Nanobody variants against Treponema pallidum ribosomal protein uS17

The target is small ribosomal subunit protein uS17 from Treponema pallidum: MKRPERRTLVGLVTSDKMHKTVTVRITTKKLHALYKKYVSRSKKYQAHDEENTARAGDVVRIAESRPLSRRKRWRLVEIVERAK

The starting nanobody, numbered sequentially rather than by an antibody scheme, is: QVQLVESGGGLVQPGGSLRLSCVASGFQDDGVTLAAMGWFRQAPGKEREGLSRIYQSHPSYTSYSDSVKGRFTISRDNAKNTVYLQMNSLKPEDTAVYYCARLAYRYGYPGRELYWGQGTQVTVSS

In silico complex, binder last:
């Protein structure tokens, strides 16, 4: 089954301290048209982790939640790699 | 054009040390959301084994296989786009071709991008 059209991101879990919520850092590289160099922009996303499965250091894929709210409405889709 | 170039391999006596380097160049990073570089090795007749990994934006997140933990140290120099593997206390069992690899994830693409270097031979002779 192919995934619906929701946007997904892969990043590193930087905090797992909240109940059913992980913080995921996404560092996006973008080519700066003027300087012709890559710049990095980091954002932290809170993603819902229903079973508290992810831990700091894990690489995870998160997906946008339903369009009812787009801020802090990301969900853990899978743990791509465990830190340990 | 994408390149991963390993160097630093060679012949060393048991108990010795080597430092491998891997220079990355030519990677188009627009839209990359996570990237790491790592080291693998393959001895004759064996499967390729993952040894260590370091994340580009999160250098405190490193990993090591049990076979090399405590003896090998991964590090990086972002200014030179270079990752290193310091190999200490080398054993004949460490004899293999060592490969640098780069993995990345991009916004909008679900799959992992994986690139391999051509490898560098390490021989530990007893």
């Amino acid at each position: 089954m192919k995934r619906p059209e929701r946007r997904t991101l892969v990043g590193l879990v930087t905090s797992d301290k909240m109940h059913k919520t992980v913080t995921v850092r996404i560092t996006t590289k973008k080519l700066h048209a003027l300087y012709k160099k890559y710049v990095s922009r980091s954002k932290k996303y809170q993603a819902h982790d229903e079973e508290n499965t992810a831990r700091a250091g894990d690489v995870v894929r998160i997906a946008e939640s339903r369009p009812l709210s787009r801020r802090k409405r990301w969900r853990l889709v899978e743990i791509v790699e465990r830190a340990k | 054009q994408v390149q991963l170039v390993e160097s630093g391999g060679g012949l060393v006596q048991p108990g010795g040390s080597l430092r491998l380097s891997c220079v990355a160049s030519g990677f188009q990073d627009d839209g990359v959301t996570l990237a790491a570089m790592g080291w693998f090795r393959q001895a004759p007749g064996k499967e390729r084994e993952g040894l260590s990994r370091i994340y580009q934006s999160h250098p405190s997140y490193t990993s090591y296989s049990d076979s090399v933990k405590g003896r090998f140290t991964i590090s990086r120099d972002n200014a030179k786009n270079t990752v290193y593997l310091q190999m200490n206390s080398l054993k004949p069992e460490d004899t293999a071709v060592y490969y640098c690899a780069r993995l990345a994830y991009r916004y909008g693409y679900p799959g992992r991008e994986l690139y391999w270097g051509q490898g560098t031979q390490v021989t530990v002779s007893s």

Every structure and every effect on binding described here is a computed prediction, not a measurement.

The binder's Tyr55, in CDR2, rests against the target's Val59. Following p.Tyr55Val, how does binding compare with that of the starting design? It is predicted to be better. Val55 settles against target Leu12 instead, while the binder's Gln56 loses a hydrogen bond to target Lys29. A compact hydrophobic side chain may fit this strand surface more easily than a bulky ring. This mutant becomes the working design.

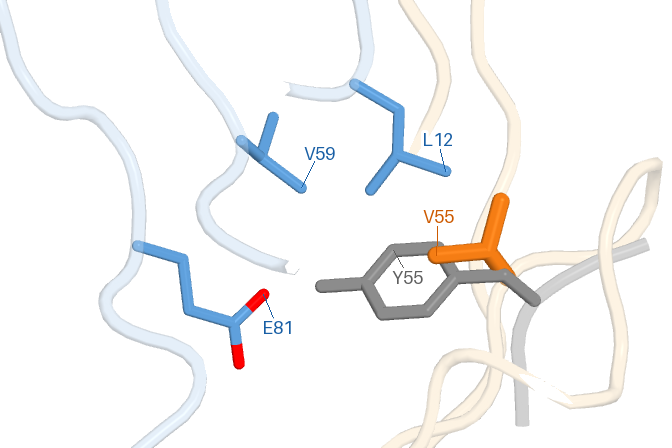
The p.Tyr55Val swap near target Leu12, Val59 and Glu81, with the old side chain gray, the new one orange and target residues blue. Only one of the repeated predictions is pictured each time, with dashes for its possible hydrogen bonds; the text follows the consensus of the predictions, so the two can differ.

Arg53, in the binder's CDR2, lies against target Glu81, forms a salt bridge with it and hydrogen-bonds to the backbone of target Gly57. What does p.Arg53Lys do to target engagement? Weaker engagement is predicted. Lysine keeps the interactions with Glu81 but loses the backbone bond. Arginine's longer, forked side chain probably reaches both partners where lysine cannot, so Arg53 stays.

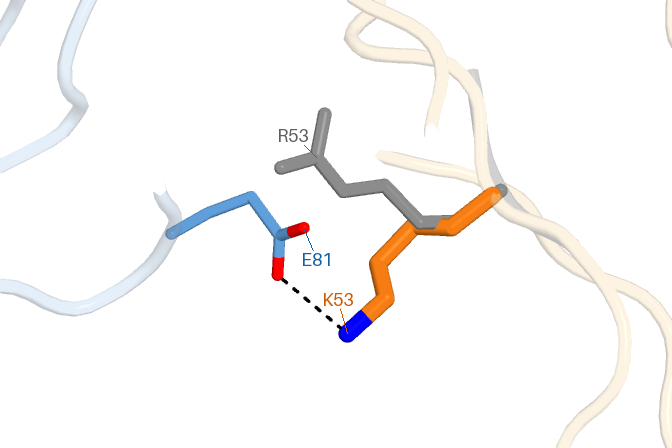
The p.Arg53Lys swap beside target Glu81, with the old binder laid onto the new pose.

In CDR3, the binder's Tyr105 covers target Val10 and Val80. Does p.Tyr105Glu improve binding? No, predicted binding is far worse. The mutant cannot be placed reliably on the target. The likely cause is that two valines offer a good surface for an aromatic ring, but nothing to repay a carboxylate for shedding its water.

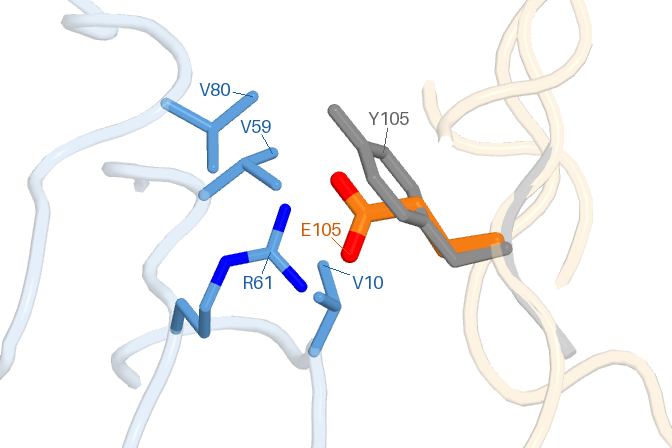
The p.Tyr105Glu mutant laid onto the earlier pose, with target Val10, Val59, Arg61 and Val80.

The binder's Gln28, in CDR1, only grazes target Tyr38, while its His58, in CDR2, touches target Leu12 and Arg25 and hydrogen-bonds to the latter. Is the mutant combining p.Gln28Asp and p.His58Asp an upgrade or a downgrade? It is a predicted upgrade. Asp28 still just brushes Tyr38, and Asp58 lies against Arg25 in a salt bridge. That charge pair is a plausible source of the gain, although this mutant cannot separate the two swaps. Both enter the working design.

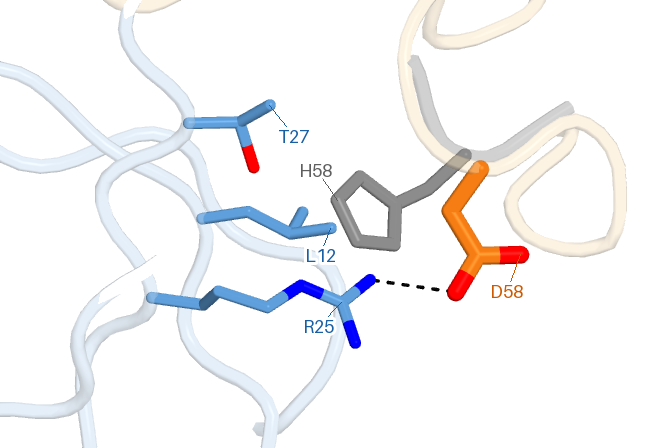
The p.His58Asp swap with target Leu12, Arg25 and Thr27.

Tyr61, in the binder's CDR2, sits on target Leu12 and Gly57. Does p.Tyr61Leu raise, lower or preserve binding? It sharply lowers predicted binding, and no trustworthy bound arrangement emerges. Being hydrophobic is apparently not enough here. Tyrosine's broad, flat side chain may cover the surface beside the glycine in a way that a smaller one cannot.

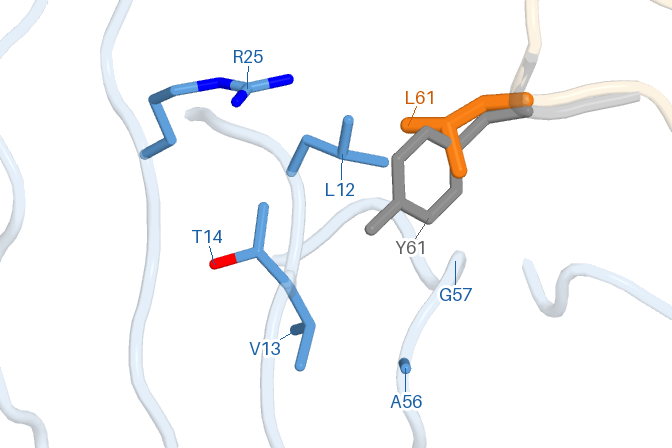
The p.Tyr61Leu mutant laid onto the earlier pose, with target Leu12, Val13, Thr14, Arg25, Ala56 and Gly57.

The backbone of the binder's Val32, in CDR1, hydrogen-bonds to the backbone of target Lys29. Following p.Val32Asp, how does the binder compare with the working design? It is predicted to bind far worse, and its position on the target becomes uncertain. A backbone contact can still depend on the side chain: valine favors an extended chain and may hold this loop in shape to pair with the target's strand.

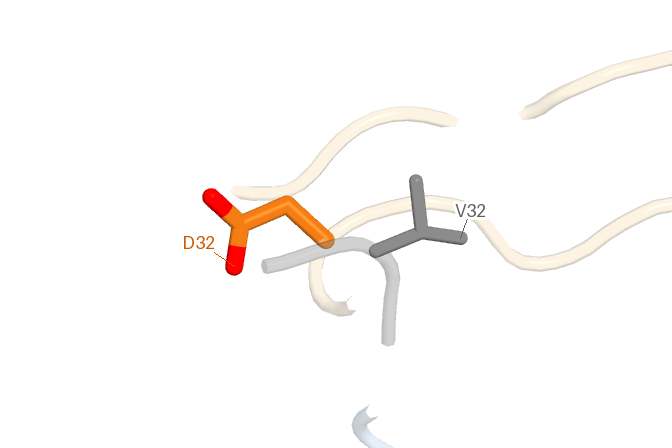
The p.Val32Asp swap, with no target residue near enough to be drawn.

The binder's Leu34, in CDR1, nestles against target Val10, Gly11 and Val59, and its Tyr61 covers target Leu12 and Gly57. What do p.Leu34Val and p.Tyr61His together do to engagement? Much weaker engagement is predicted. Both new residues keep the same partners. Elsewhere, binder Tyr107 gains a hydrogen bond to target Arg7, binder Asp30 stops leaning on target Leu31, and binder Arg102 is no longer near the like charge of target Lys29. These shifts do not explain so large a drop. Smaller side chains may fit more loosely, but neither swap can be blamed alone.

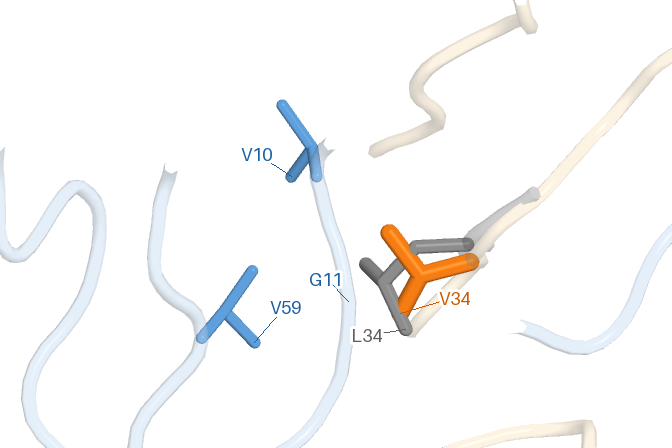
The p.Leu34Val swap with target Val10, Gly11 and Val59.

The working design therefore still has Leu34 on target Val10, Gly11 and Val59. Does p.Leu34Arg improve binding? No, it makes computed binding far worse, leaving no dependable picture of the complex. A long, charged side chain is probably hard to accommodate on this nonpolar patch, which appears to suit leucine in both size and chemistry.

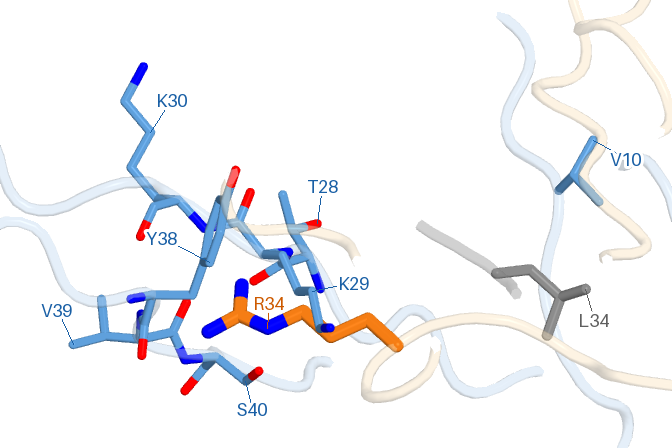
The p.Leu34Arg mutant laid onto the earlier pose, with target Val10, Thr28, Lys29, Lys30, Tyr38, Val39 and Ser40.

In CDR1, the binder's Phe27 skims target Tyr38, and its Asp30 touches target Leu31 and hydrogen-bonds to that residue's backbone. Is the mutant with p.Phe27Leu and p.Asp30Lys an upgrade or a downgrade? It is a large predicted downgrade, with no convincing placement on the target. Lysine cannot accept a hydrogen bond as aspartate does, and it may be repelled by target Lys29 and Lys30. Losing the phenylalanine could also unsettle the loop, so either swap may be responsible.

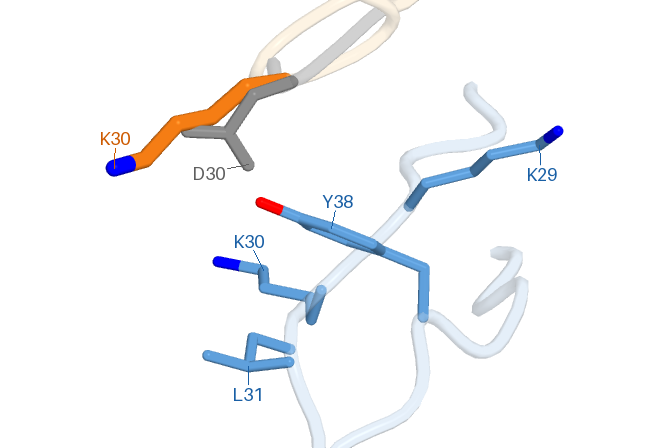
The p.Asp30Lys swap with target Lys29, Lys30, Leu31 and Tyr38.

The binder's Asp29, in CDR1, lies against target Lys29 and Tyr38, with a salt bridge to the first and a backbone hydrogen bond to the second. Its Ser57, in CDR2, touches target Thr27. Do p.Asp29Phe and p.Ser57Glu together raise, lower or preserve binding? They lower predicted binding. The new residues keep those contacts except for the salt bridge. Binder Val32 also loses its backbone bond to target Lys29, binder Arg102 is no longer close to that lysine, and binder Asp30 stops resting on target Leu31. The missing charge pair may loosen CDR1, though the larger residue at position 57 could contribute.

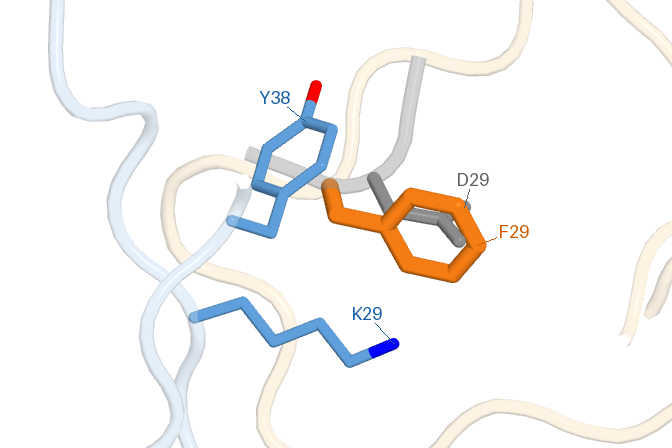
The p.Asp29Phe swap with target Lys29 and Tyr38.

Gly31, in the binder's CDR1, shares a main-chain hydrogen bond with target Lys29. Following p.Gly31Asp, how does the binder compare with the working design? It is predicted to bind worse. Yet Asp31 keeps that bond and meets target Lys30 in a salt bridge, while binder Tyr107 gains packing and a hydrogen bond with target Arg7. The contacts do not account for the result. Perhaps the loop needs a backbone shape that glycine adopts more easily.

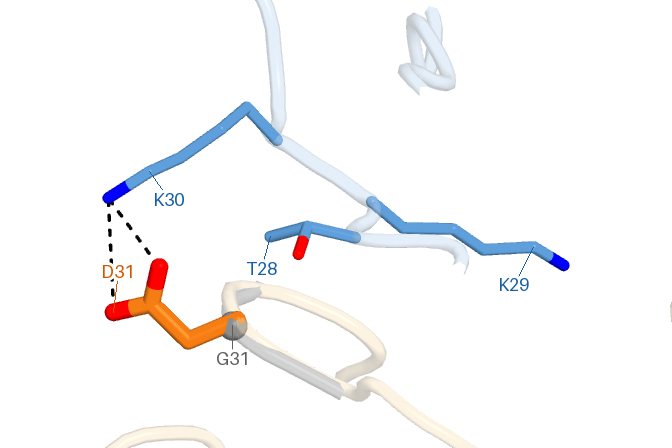
The p.Gly31Asp swap with target Thr28, Lys29 and Lys30.

The neighboring binder residue, Val32, still pairs through its backbone with target Lys29. What is the consequence of p.Val32Ser for engagement? Far weaker engagement is expected, and the mutant has no well-defined bound position. Since uncharged serine fares badly as aspartate does, charge alone is an unlikely explanation. Both results suggest that the loop relies on valine's branched, nonpolar side chain.

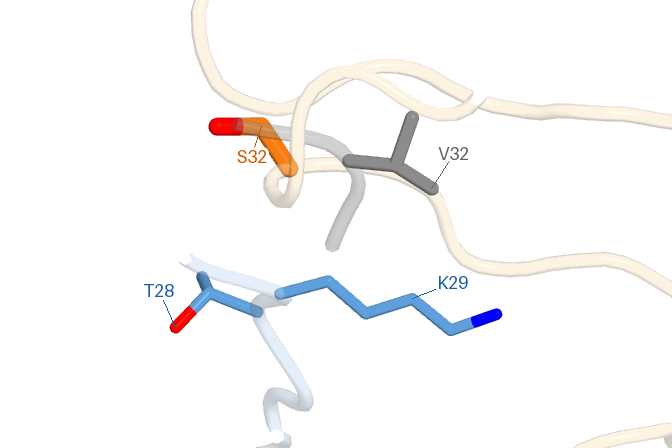
The p.Val32Ser swap with target Thr28 and Lys29.

The binder's Asp58 lies against target Arg25 and pairs with its charge. Does p.Asp58Trp improve binding? No, modelled binding is far worse. Trp58 makes only a backbone hydrogen bond to Arg25. Binder Ser57 loses touch with target Thr27, while binder Tyr61 picks up target Ala56. The large ring removes the salt bridge and probably shifts CDR2, which supports the value of a small acidic residue here.

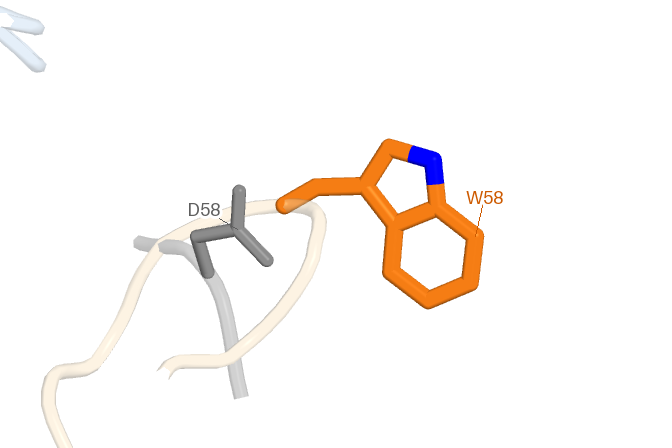
The p.Asp58Trp swap, with the old binder laid onto the new pose and no target residue near enough to be drawn.

Leu103, in the binder's CDR3, makes only glancing contact with target Glu81. Is the p.Leu103Trp mutant an upgrade or a downgrade? It is a computed upgrade. Trp103 presses against Glu81 and hydrogen-bonds to it, and binder Tyr105 gains a hydrogen bond to the same glutamate. Tryptophan likely helps by offering a broad surface and a ring NH donor, both of which leucine lacks. The swap joins the working design.

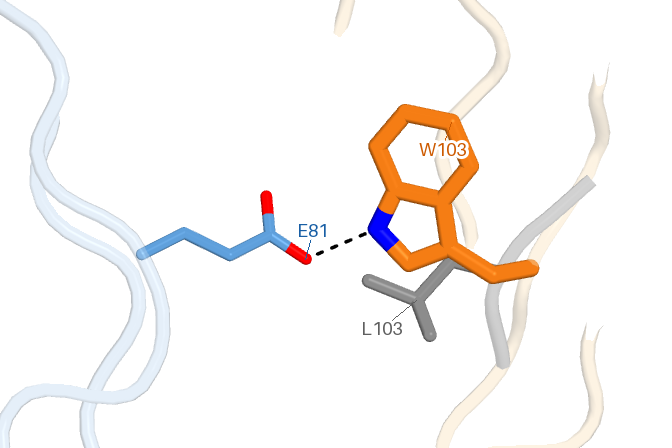
The p.Leu103Trp swap beside target Glu81.

Back in CDR2, the binder's Ser57 rests on target Thr27. Does p.Ser57Lys raise, lower or preserve binding? It is predicted to lower it. Lys57 only brushes target Arg25, Thr27 and Ser42, although binder Tyr105 gains contact with target Val59. A short side chain may tuck in better, which would also fit the earlier mutant with glutamate here. A positive charge near Arg25 could add to the cost.

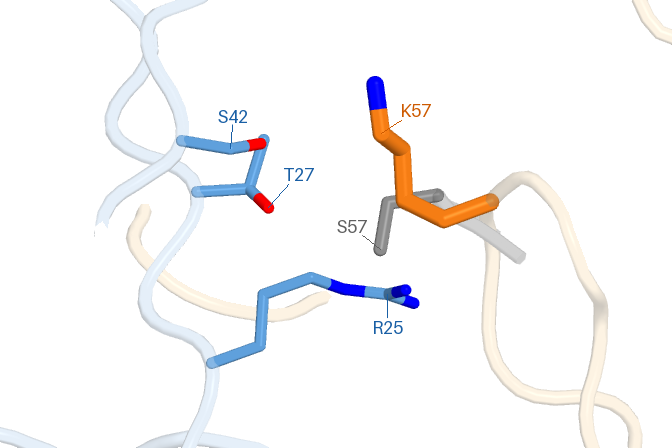
The p.Ser57Lys swap with target Arg25, Thr27 and Ser42.

In the current working design, the binder's Asp28 hydrogen-bonds to target Tyr38. Following p.Asp28Ser, how does binding compare? It is computed to be worse. Ser28 has no consistent partner on the target. Binder Asp29 also loses its packing and backbone bond with Tyr38, and binder Asp30 loses its bond to the backbone of target Leu31. Aspartate at position 28 thus appears to help seat this whole stretch of CDR1.

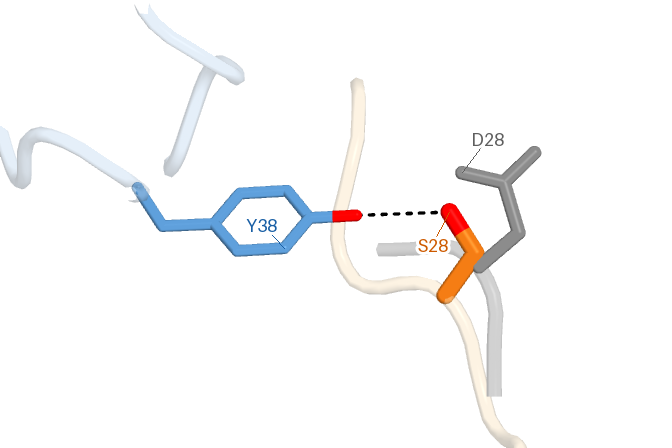
The p.Asp28Ser swap beside target Tyr38.

Gln56, in the binder's CDR2, has no lasting contact with the target in the working design. What does p.Gln56Glu do to engagement? Stronger engagement is predicted. Glu56 forms a salt bridge with target Lys29, and binder Phe27 gains a backbone hydrogen bond to target Tyr38. Glutamate is nearly the same size as glutamine, so it probably adds attraction to the lysine without crowding. The working design takes on this swap.

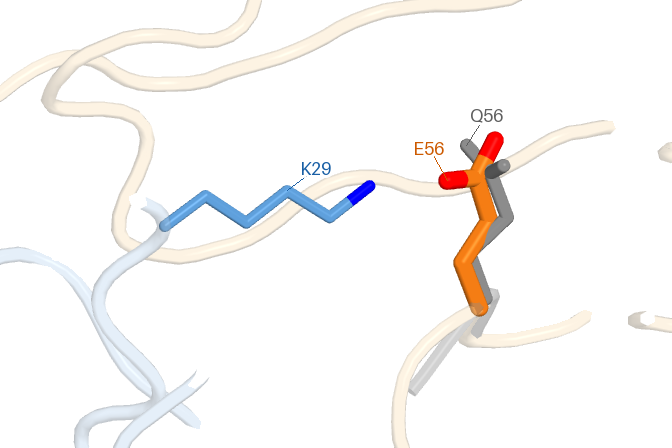
The p.Gln56Glu swap beside target Lys29.

The binder's Tyr107, in CDR3, leans on target Arg7 and Leu9. Does p.Tyr107Ile improve binding? No, the predicted effect is roughly neutral. Ile107 keeps the contact with Leu9 and gives up the one with Arg7, suggesting that a nonpolar side chain against the leucine is enough here. The working design retains tyrosine.

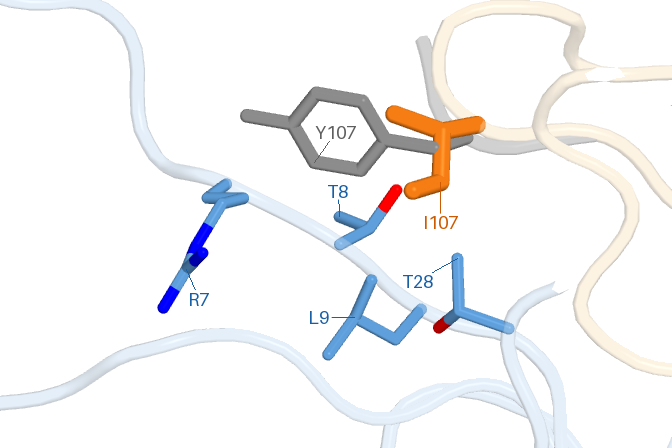
The p.Tyr107Ile swap with target Arg7, Thr8, Leu9 and Thr28.

The best design of the series carries p.Gln28Asp, p.Tyr55Val, p.Gln56Glu, p.His58Asp and p.Leu103Trp. It is predicted to bind far better than the starting nanobody, and its interface is modelled with confidence. Its sequence is: QVQLVESGGGLVQPGGSLRLSCVASGFDDDGVTLAAMGWFRQAPGKEREGLSRIVESDPSYTSYSDSVKGRFTISRDNAKNTVYLQMNSLKPEDTAVYYCARWAYRYGYPGRELYWGQGTQVTVSS

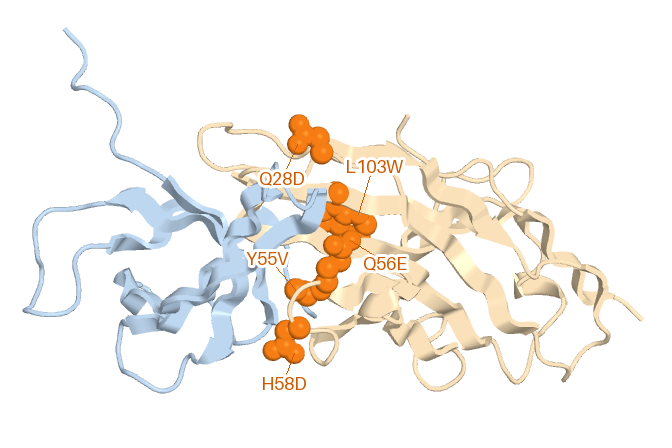
The whole final complex, with the target pale blue, the binder pale orange and side chains that differ from the start as orange spheres.

Against this target, the predictions favor well-fitted cover for the nonpolar surface around its Val10, Leu12, Val59 and Val80. The binder supplies this with leucine at position 34, a compact valine at 55 and tyrosines at 61 and 105, while position 107 accepts tyrosine or isoleucine. They also favor matched polar partners: binder Asp29 and Glu56 for target Lys29, binder Asp58 for target Arg25, and binder Arg53 and Trp103 for target Glu81. In the binder's CDR1, Gly31 and Val32 pair with the backbone of target Lys29, with apparent support from aspartates at 28 and 30, although the swaps at 29 and 30 are seen only alongside others.

The predictions argue against charged residues at binder positions 34 and 105, long or bulky ones at 57 and 58, and smaller ones at 61. They also argue against giving up Gly31 or Val32, even when a replacement offers an extra salt bridge.